The target is a C40 family peptidase from Pseudomonadota; the chain shown may be one domain of it.

Target sequence, numbered from its first residue: MPQAIPDWAADFVGLPFRVGGRDRSGLDCWGLLVVVLQERFGLDVPVFDGIDFAGDRDRGSIAQFMAEHMDNWIEVPVGQEQPGDGILLRMMGHPVHVGVVVARGWMLHIEQGIDACLERYDGPQWRRRVIGFYRYYVG

Starting design, a nanobody, also numbered straight through from its first residue: EVQLVESGGGLVQTGGSLRLSCTASGSISRFLLMGWYRQVPGTQYELVAGILSSGKTFYEDSVKGRFTISRDNAKNTLYLQMNSLKPEDTGMYYCAGILLPTFAASWGQGTQVTVSS

Backbone model:
């Protein structure tokens, strides 16, 4: 049996997409990960408010800010992922896509044109697109 | 900011080989992921080969066994060895590096690969 989806995951389903969004009124893929980790896991993940992941060409300021806040993510081996881990995926038209693991085989994610939703990352649509898993630790 | 410049594209016959290079203006060791993205005219680009900061690689199924990604951190250079090329591999190839946690990308301007029958 696949691991059951926790009840709390449903609280995020249907949240709307907004480029650069960082709260429940609108989220991008990073925003959804941050909000889930803050609300359900008590983790103060850097929000990077005002940074546009989808098309921002001002890489210098982004790179510097991230260098100051990057130390808290570690790679998790496939099969050892847990609820709250970030999942990194290939997606057409994007350099990379992000979701959050909510149960073994299940992620929450959001993309332009689609409200936040639950999908299988080990199913036919996503299985071959998974790049890896990452866990946030408070340092 | 890191600038990326691709080279090594060109015209080659089916079954041939090319080696793409992507030279960075600064250290590539900061990128979570560096990769080669392919865009066929009229489509969106997609990552076809990637290498993570850990050294782990991944490939789109259609290129597995034929393409090999590698990097040389001392030279700030990413490579894509493309063997057994097929007409389906024709497209613009872009190099990009991805930074955590925002997943912001630095992109090159692309190099054309054309595989003739």
């Amino acid at each position: 049996m696949p691991q059951a989806i926790p009840d709390w995951a449903a609280d995020f389903v249907g949240l709307p997409f907004r480029v650069g969004g960082r709260d429940r009124s609108g989220l991008d893929c990073w925003g959804l990960l941050v909000v889930v980790l803050q609300e359900r896991f008590g983790l103060d993940v850097p929000v990077f408010d005002g940074i546009d992941f989808a098309g921002d060409r001002d890489r210098g300021s982004i790179a510097q800010f991230m260098a100051e806040h990057m130390d808290n993510w570690i790679e998790v081996p496939v099969g050892q992922e847990q609820p709250g881990d970030g999942i990194l995926l290939r997606m057409m038209g994007h350099p990379v896509h992000v979701g959050v693991v909510v149960a073994r085989g299940w992620m929450l994610h959001i993309e332009q044109g689609i409200d936040a939703c639950l999908e299988r990352y080990d199913g036919p649509q996503w299985r071959r697109r998974v790049i890896g898993f990452y866990r946030y630790y408070v340092g | 900011e890191v600038q990326l410049v691709e080279s090594g594209g060109g015209l080659v016959q089916t079954g041939g080989s090319l080696r793409l290079s992507c030279t960075a203006s600064g250290s590539i060791s900061r990128f979570l992921l560096m990769g080669w993205y392919r865009q066929v005219p009229g489509t969106q680009y997609e990552l076809v080969a990637g290498i993570l900061s850990s050294g782990k690689t991944f490939y789109e199924d259609s290129v597995k066994g034929r393409f090999t990604i590698s990097r040389d951190n001392a030279k700030n250079t990413l490579y894509l060895q493309m063997n057994s090329l097929k007409p389906e591999d024709t497209g613009m190839y872009y190099c990009a590096g991805i930074l955590l946690p925002t997943f912001a990308a630095s992109w090159g301007q692309g190099t054309q690969v054309t595989v003739s029958s």

Everything below, the structures as well as the rankings, comes from a structure prediction model; no assay has measured any of it.

## A105D

This replacement puts an aspartate at position 105 of the binder, late in CDR3, and the design ranks worse than the starting one. A105 lies against the target's P95, and its backbone hydrogen-bonds to the target's R59. With D105 the model no longer settles on a placement it trusts, so the new contacts can't be read. An acid near R59 might look attractive on charge alone, but the likelier reading is that a larger, charged side chain doesn't suit a spot filled by a small, nonpolar one. A105 stays.

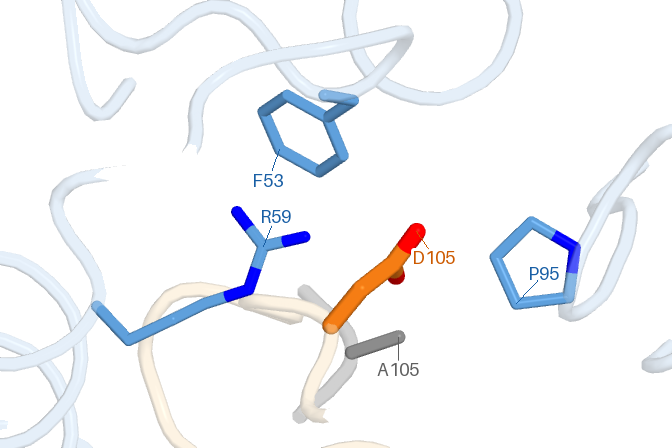
A105D laid onto the earlier design's pose, with the old side chain in gray, the new one in orange and target residues F53, R59 and P95 in blue. Throughout, dashed lines are the polar contacts of just the one model drawn; some don't hold up in repeat predictions, and the text doesn't count them.

## I98W

Here the isoleucine at position 98, near the start of CDR3, becomes tryptophan. The design ranks lower than the best design so far, which is still the starting one. I98 rests on the target's P95, a modest nonpolar contact. W98 is also nonpolar, yet the model gives no reliable placement for the complex. Since greasy character is kept, the added bulk is the probable problem. I98 is retained.

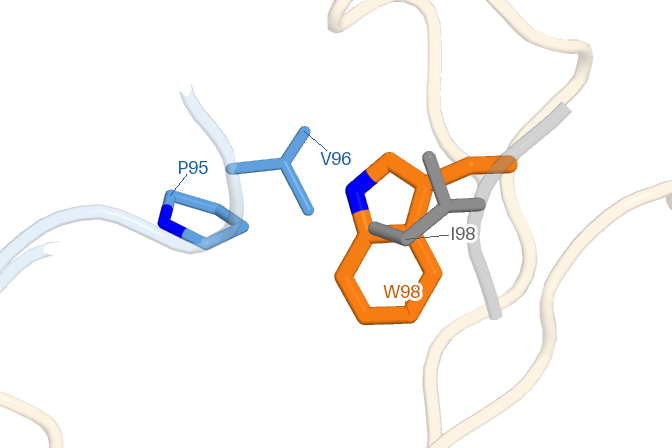
The I98W replacement, shown with target residues P95 and V96.

## S106Q

Position 106 sits at the end of CDR3, and this replacement exchanges its serine for the longer glutamine. The design ranks about level with the best design so far, so the serine is kept. Neither side chain makes a lasting contact with the target. That fits the flat result: a polar residue replaces another polar residue where the predicted interface doesn't depend on either.

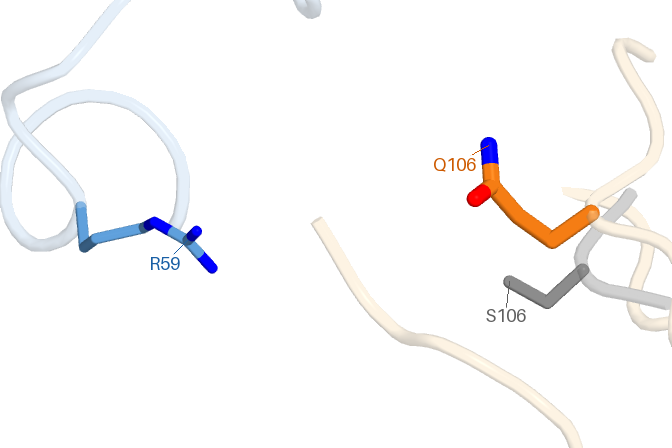
The S106Q replacement, shown with target residue R59.

## L32Y

In CDR1, leucine 32 gives way to tyrosine, and the design ranks worse. L32 packs against two target residues, L88 and Y134. Tyrosine could in principle offer an aromatic ring to Y134, but the prediction loses its confidence and shows no dependable contacts to compare. The extra size, the added hydroxyl or both may be poorly tolerated among these mostly nonpolar neighbors; this single variant can't separate them. L32 remains.

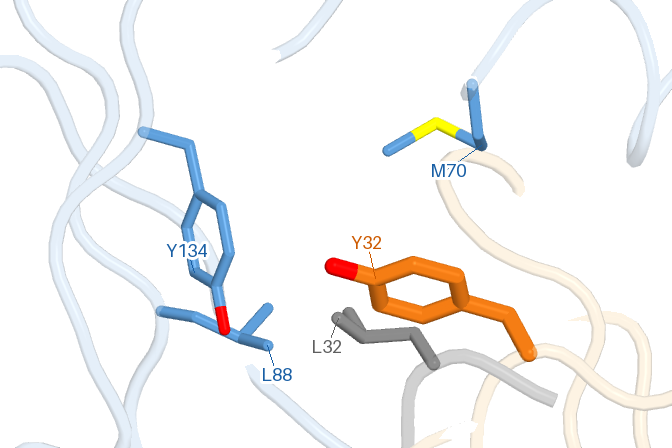
The L32Y replacement, shown with target residues M70, L88 and Y134.

## P101R

This replacement turns proline 101, in the middle of CDR3, into arginine. The design falls far below the best design so far. P101 packs on the target's W30 and F48, two aromatic residues. With R101 the model can't place the binder with any assurance. A plausible reason is that a long, positively charged side chain is costly to bury where a compact, nonpolar one sat. The proline is kept.

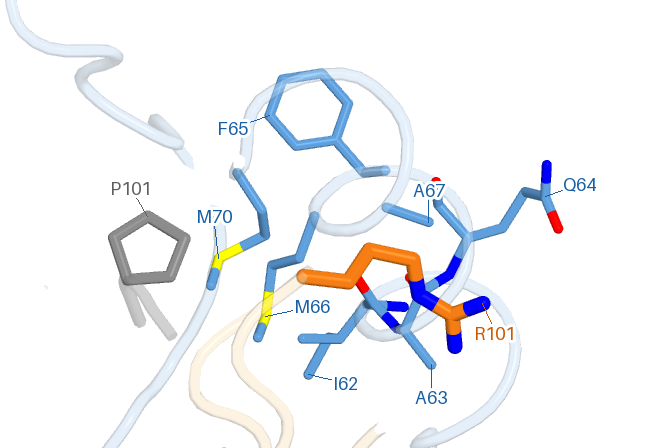
P101R laid onto the earlier design's pose, shown with target residues I62, A63, Q64, F65, M66, A67 and M70.

## A105L

Position 105 comes up again, this time with leucine in place of alanine, and the design ranks far lower. The starting contacts are those described before: the side chain against P95 of the target, the backbone hydrogen-bonded to R59. Once more the predicted complex loses its definition. Leucine carries no charge, so charge can't be the whole story at this position. Size is the feature that D105 and L105 share, and it probably matters here. A105 stays in place.

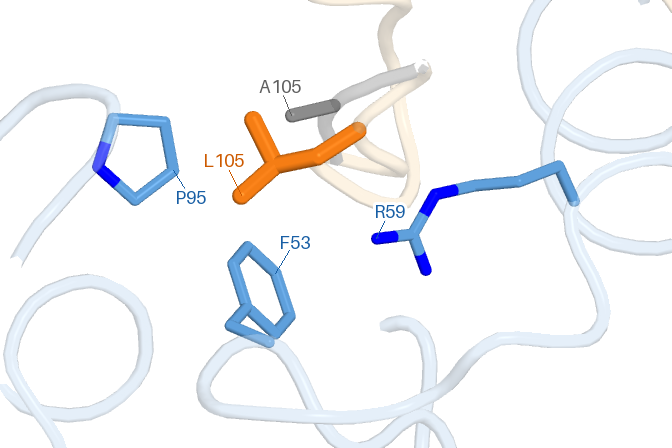
A105L laid onto the earlier design's pose, shown with target residues F53, R59 and P95.

## K56R

In CDR2, lysine 56 becomes arginine, and the design ranks better. It becomes the best design so far. K56 forms a salt bridge with the target's E75. R56 keeps that salt bridge, and its side chain adds a hydrogen bond to the backbone of the target's I131. Arginine has more hydrogen-bonding groups than lysine, which probably lets it serve both partners. Elsewhere, L100 of the binder picks up packing on the target's W30, while the hydrogen bond from the backbone of L47 to R90 disappears. R56 is carried forward.

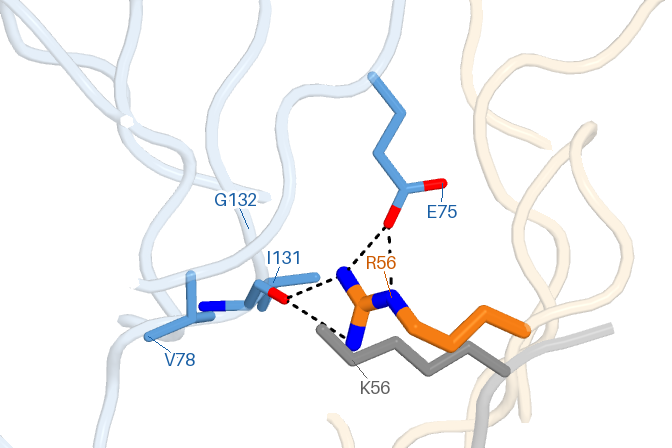
The K56R replacement, shown with target residues E75, V78, I131 and G132.

## L52Y

Also in CDR2, leucine 52 is replaced by tyrosine. The design ranks far worse than the best design so far, the one carrying R56. L52 packs on the target's I131, one aliphatic side chain against another. With Y52 there is no placement the model stands behind. The larger side chain with its polar hydroxyl is probably a poor substitute for leucine here, though this result alone doesn't say which property hurts. L52 is kept.

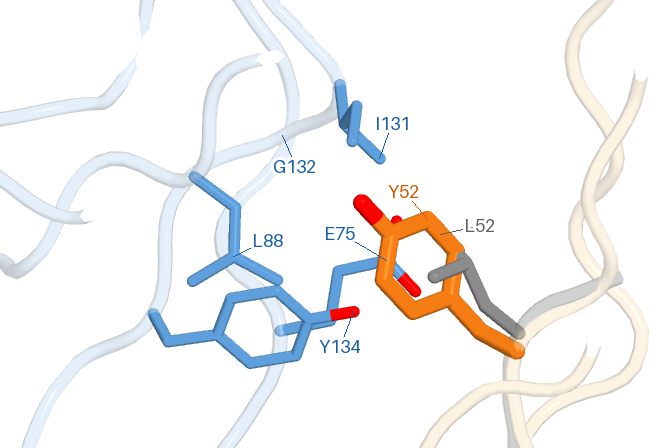
L52Y laid onto the earlier design's pose, shown with target residues E75, L88, I131, G132 and Y134.

## I98S

Serine now replaces isoleucine 98, and the design ranks far lower. In the best design so far, I98 makes only slight contact with the target's P95 and V96. Even so, S98 leaves the model without a dependable complex. Serine is smaller and more polar, so it gives up nonpolar surface beside two nonpolar target residues. Taken with the tryptophan tried earlier, this suggests that position 98 favors a nonpolar side chain of middling size. The contacts are too light to explain why the drop is so large. I98 stays.

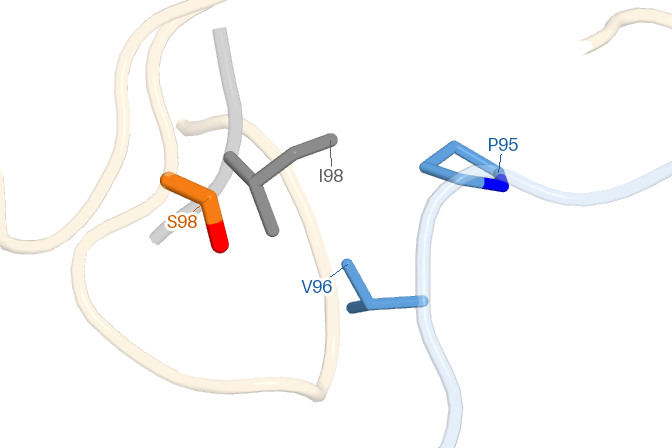
The I98S replacement, shown with target residues P95 and V96.

## R56L

Arginine 56 of the best design so far is replaced by leucine, and the design ranks far worse. R56 holds a salt bridge with the target's E75 and a side-chain hydrogen bond to the backbone of I131. Leucine can make neither, and the predicted complex loses its certainty. The likely cause is plain: E75 is left without its opposite charge. Lysine and arginine both supply that charge, and both rank above leucine here. R56 is retained.

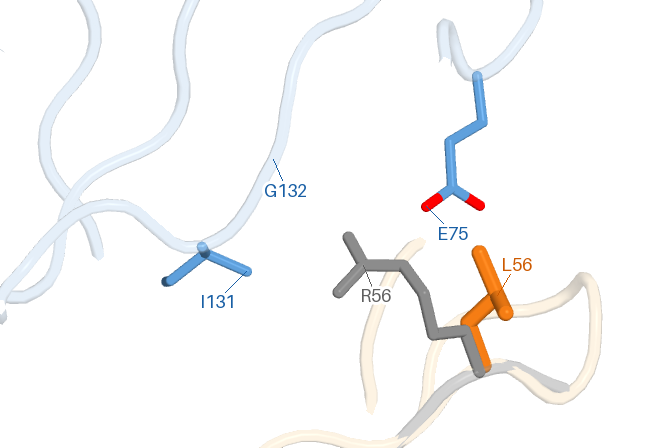
R56L laid onto the earlier design's pose, shown with target residues E75, I131 and G132.

## F58R

At position 58, at the edge of CDR2, phenylalanine becomes arginine. The design drops far below the best design so far. F58 packs on the target's R90 and I131, covering the aliphatic I131 and lying along the arginine. R58 yields no trustworthy placement. It would bring a positive charge close to R90, which is also positive, and would give up the aromatic ring; repulsion and lost nonpolar packing are both reasonable suspects. F58 is kept.

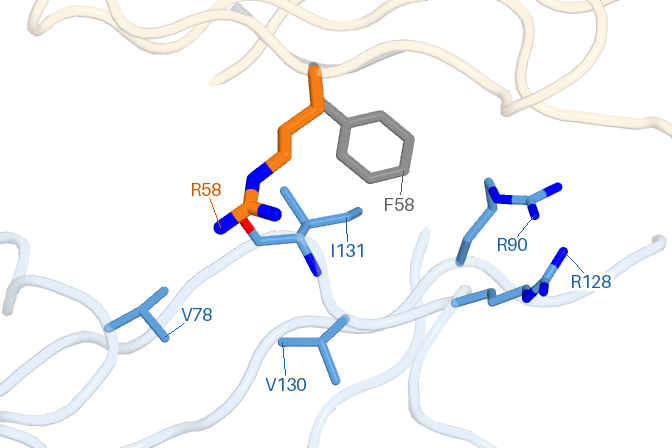
F58R laid onto the earlier design's pose, shown with target residues V78, R90, R128, V130 and I131.

## P101K

Lysine now takes the place of proline 101, and the design ranks lower. This time the model does place the new side chain. P101 packs on the target's W30 and F48; K101 keeps F48, gives up W30, and gains packing on M70 along with side-chain hydrogen bonds to the backbone of M66 and A67. The binder's I98 also gains contact with V96. More contacts, then, don't bring a better rank. The cost of burying a positive charge may outweigh them, which would fit the arginine result too. P101 stays.

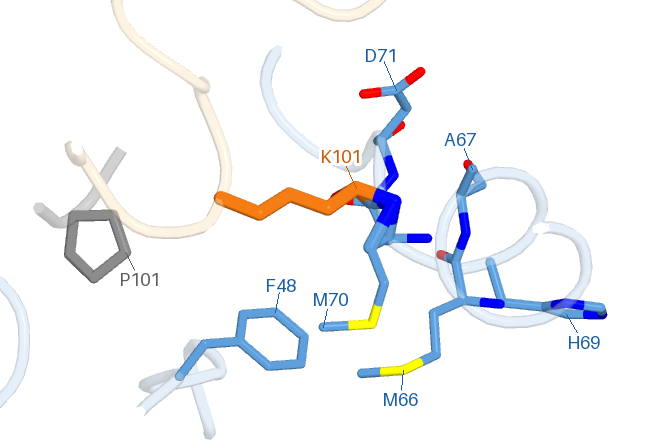
P101K with the old binder laid onto the new pose, shown with target residues F48, M66, A67, H69, M70 and D71.

## T102P

Next door in CDR3, threonine 102 becomes proline, and the design ranks better, making it the new best design so far. T102 only grazes the target's M66. P102 packs on C29, W30, F53, V96 and V98, a largely nonpolar group. Proline has no hydroxyl to bury, which probably suits it to these surroundings. Its neighbor P101 shifts its contacts as well, gaining L88 and losing W30. P102 is carried forward together with R56.

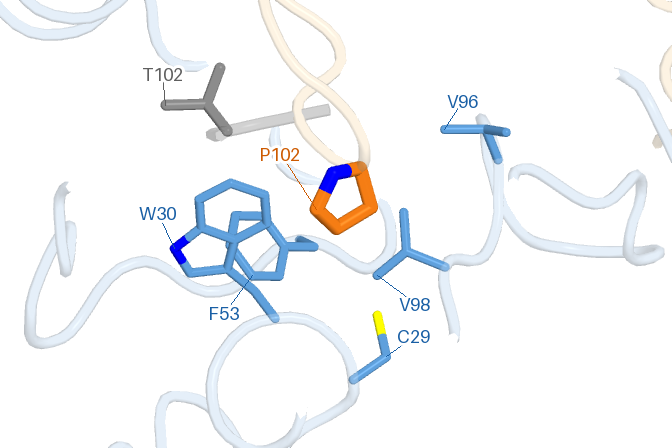
T102P with the old binder laid onto the new pose, shown with target residues C29, W30, F53, V96 and V98.

## R30L

Arginine 30, in CDR1, is replaced by leucine. The design ranks higher and becomes the best design so far. R30 makes little more than passing contact with the target's Q64 and A67, whereas L30 packs on A63, Q64 and A67. A nonpolar side chain probably sits more comfortably beside the two alanines than a charged one does. There are changes elsewhere: R56 now also packs on E75 and P101 on V98, while L32 loses Y134, S54 loses its hydrogen bond to E75, and L100 loses M70. L30 is carried forward with R56 and P102.

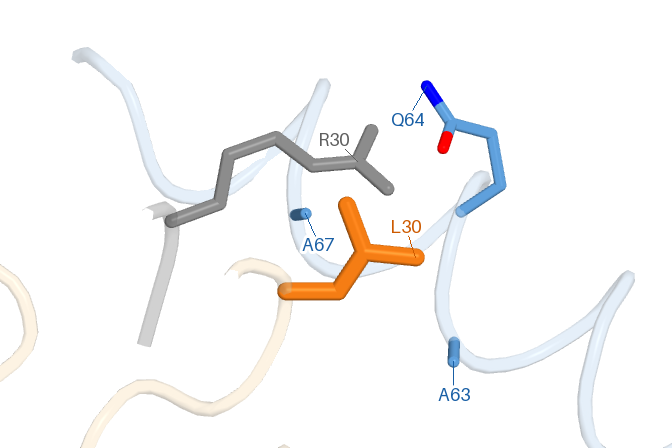
The R30L replacement, shown with target residues A63, Q64 and A67.

## P101G

Glycine replaces proline 101, and the design ranks worse. In the best design so far, P101 packs on the target's L88, V96 and V98. G101 has no side chain to fill that space and only skims W30, V96 and V98. Lost nonpolar packing is the simplest explanation, and glycine's flexibility may add to it. The effects spread: L32 regains Y134 and S54 regains its hydrogen bond to E75, but L47 loses its backbone hydrogen bond to R90 and L99 loses A63. P101 is kept.

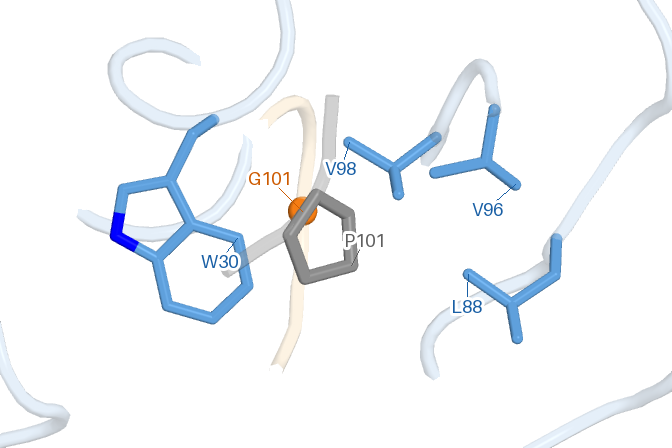
The P101G replacement, shown with target residues W30, L88, V96 and V98.

## P102T

Proline 102 goes back to threonine, now alongside L30 and R56, and the design ranks lower. P102 packs on the target's C29; T102 packs on C29 and D28, and P101 gains W30. The listed contacts therefore don't explain the drop. Proline's stiffness may help hold the loop in shape, but that is only a guess. What the result does show is that proline ranks above threonine here both with R30 and with L30 in CDR1. P102 stays.

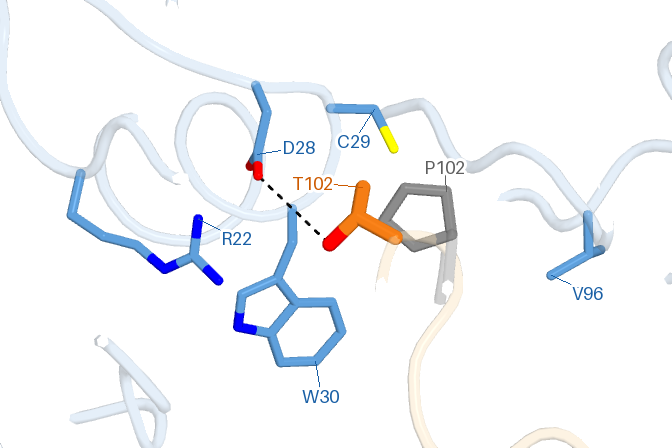
The P102T replacement, shown with target residues R22, D28, C29, W30 and V96.

## L52F

Phenylalanine replaces leucine 52 in CDR2, and the design ranks worse. L52 packs on the target's I131. F52 keeps that contact and adds Y134, while L32 also regains Y134 and S54 its hydrogen bond to E75. Against this, E1 loses R59, R56 no longer packs on E75, and L100 loses F48. The larger ring may disturb its surroundings, though the contacts don't settle the matter. Without tyrosine's hydroxyl, an aromatic side chain still ranks below leucine. L52 is retained.

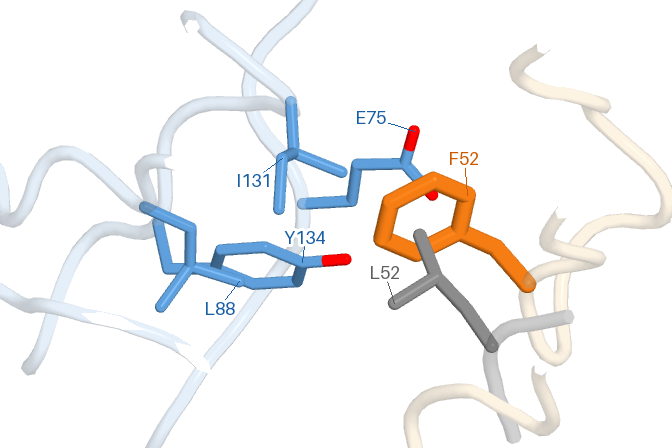
The L52F replacement, shown with target residues E75, L88, I131 and Y134.

## L52S

Serine is placed at position 52, and the design ranks far lower. L52's packing on I131 is replaced by a hydrogen bond from S52 to the target's E75, and the whole binder shifts on the target. L33 moves onto I131, while L47 loses its backbone hydrogen bond to R90 and R56 its packing on E75. A small polar side chain probably can't replace leucine's nonpolar contact with I131. L52 stays.

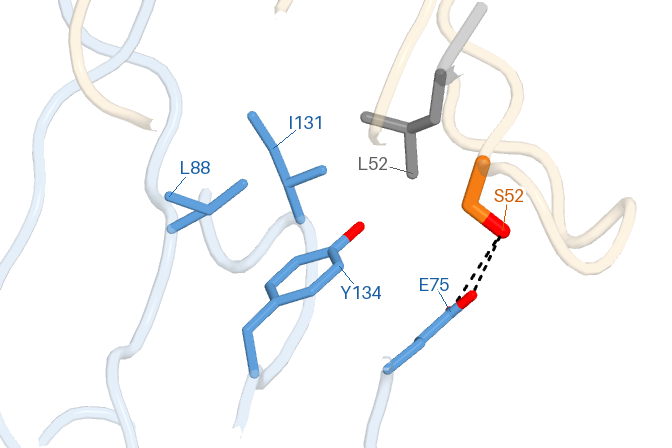
The L52S replacement, shown with target residues E75, L88, I131 and Y134.

## The best design overall

The overall best is the design carrying R30L/K56R/T102P, which ranks far better than the starting design, with a confidently predicted interface.

Final sequence: EVQLVESGGGLVQTGGSLRLSCTASGSISLFLLMGWYRQVPGTQYELVAGILSSGRTFYEDSVKGRFTISRDNAKNTLYLQMNSLKPEDTGMYYCAGILLPPFAASWGQGTQVTVSS

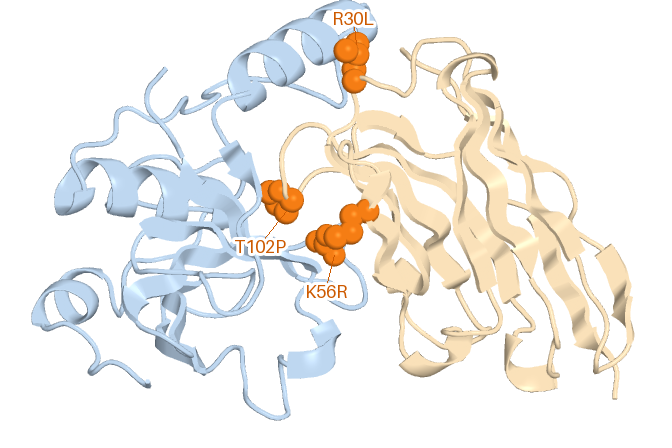
The whole final complex, with the target in pale blue, the binder in pale orange and the side chains that differ from the start as orange spheres.

## What this target wants from a binder

The predictions favor a mostly nonpolar surface with one well-placed positive charge. That charge belongs at position 56, facing the target's E75: arginine ranks above lysine, and leucine fares far worse. Around it, L52 and F58 cover I131. Position 52 favors leucine over larger aromatic side chains and over small, polar serine, while arginine at 58, close to the target's R90, is best avoided.

In CDR1, a nonpolar side chain at position 30 suits the target's A63 and A67 better than arginine does, and leucine at 32 is favored over tyrosine.

In CDR3, proline is the best choice tried at both 101 and 102. At 101, positive charge and the bare backbone of glycine both rank lower; at 102, threonine does, for reasons the contacts leave open. Position 98 favors isoleucine over bulky tryptophan and polar serine, and 105 favors alanine over the larger aspartate and leucine. Position 106 appears indifferent to the one change tried.

The framework contacts, including Y45 with G93 and D61 with R128, persist in the final design but were never varied, so their importance remains untested. A further caution comes from K101 and F52: both gain contacts yet rank lower, so the character and fit of a side chain deserve more weight than the number of residues it touches.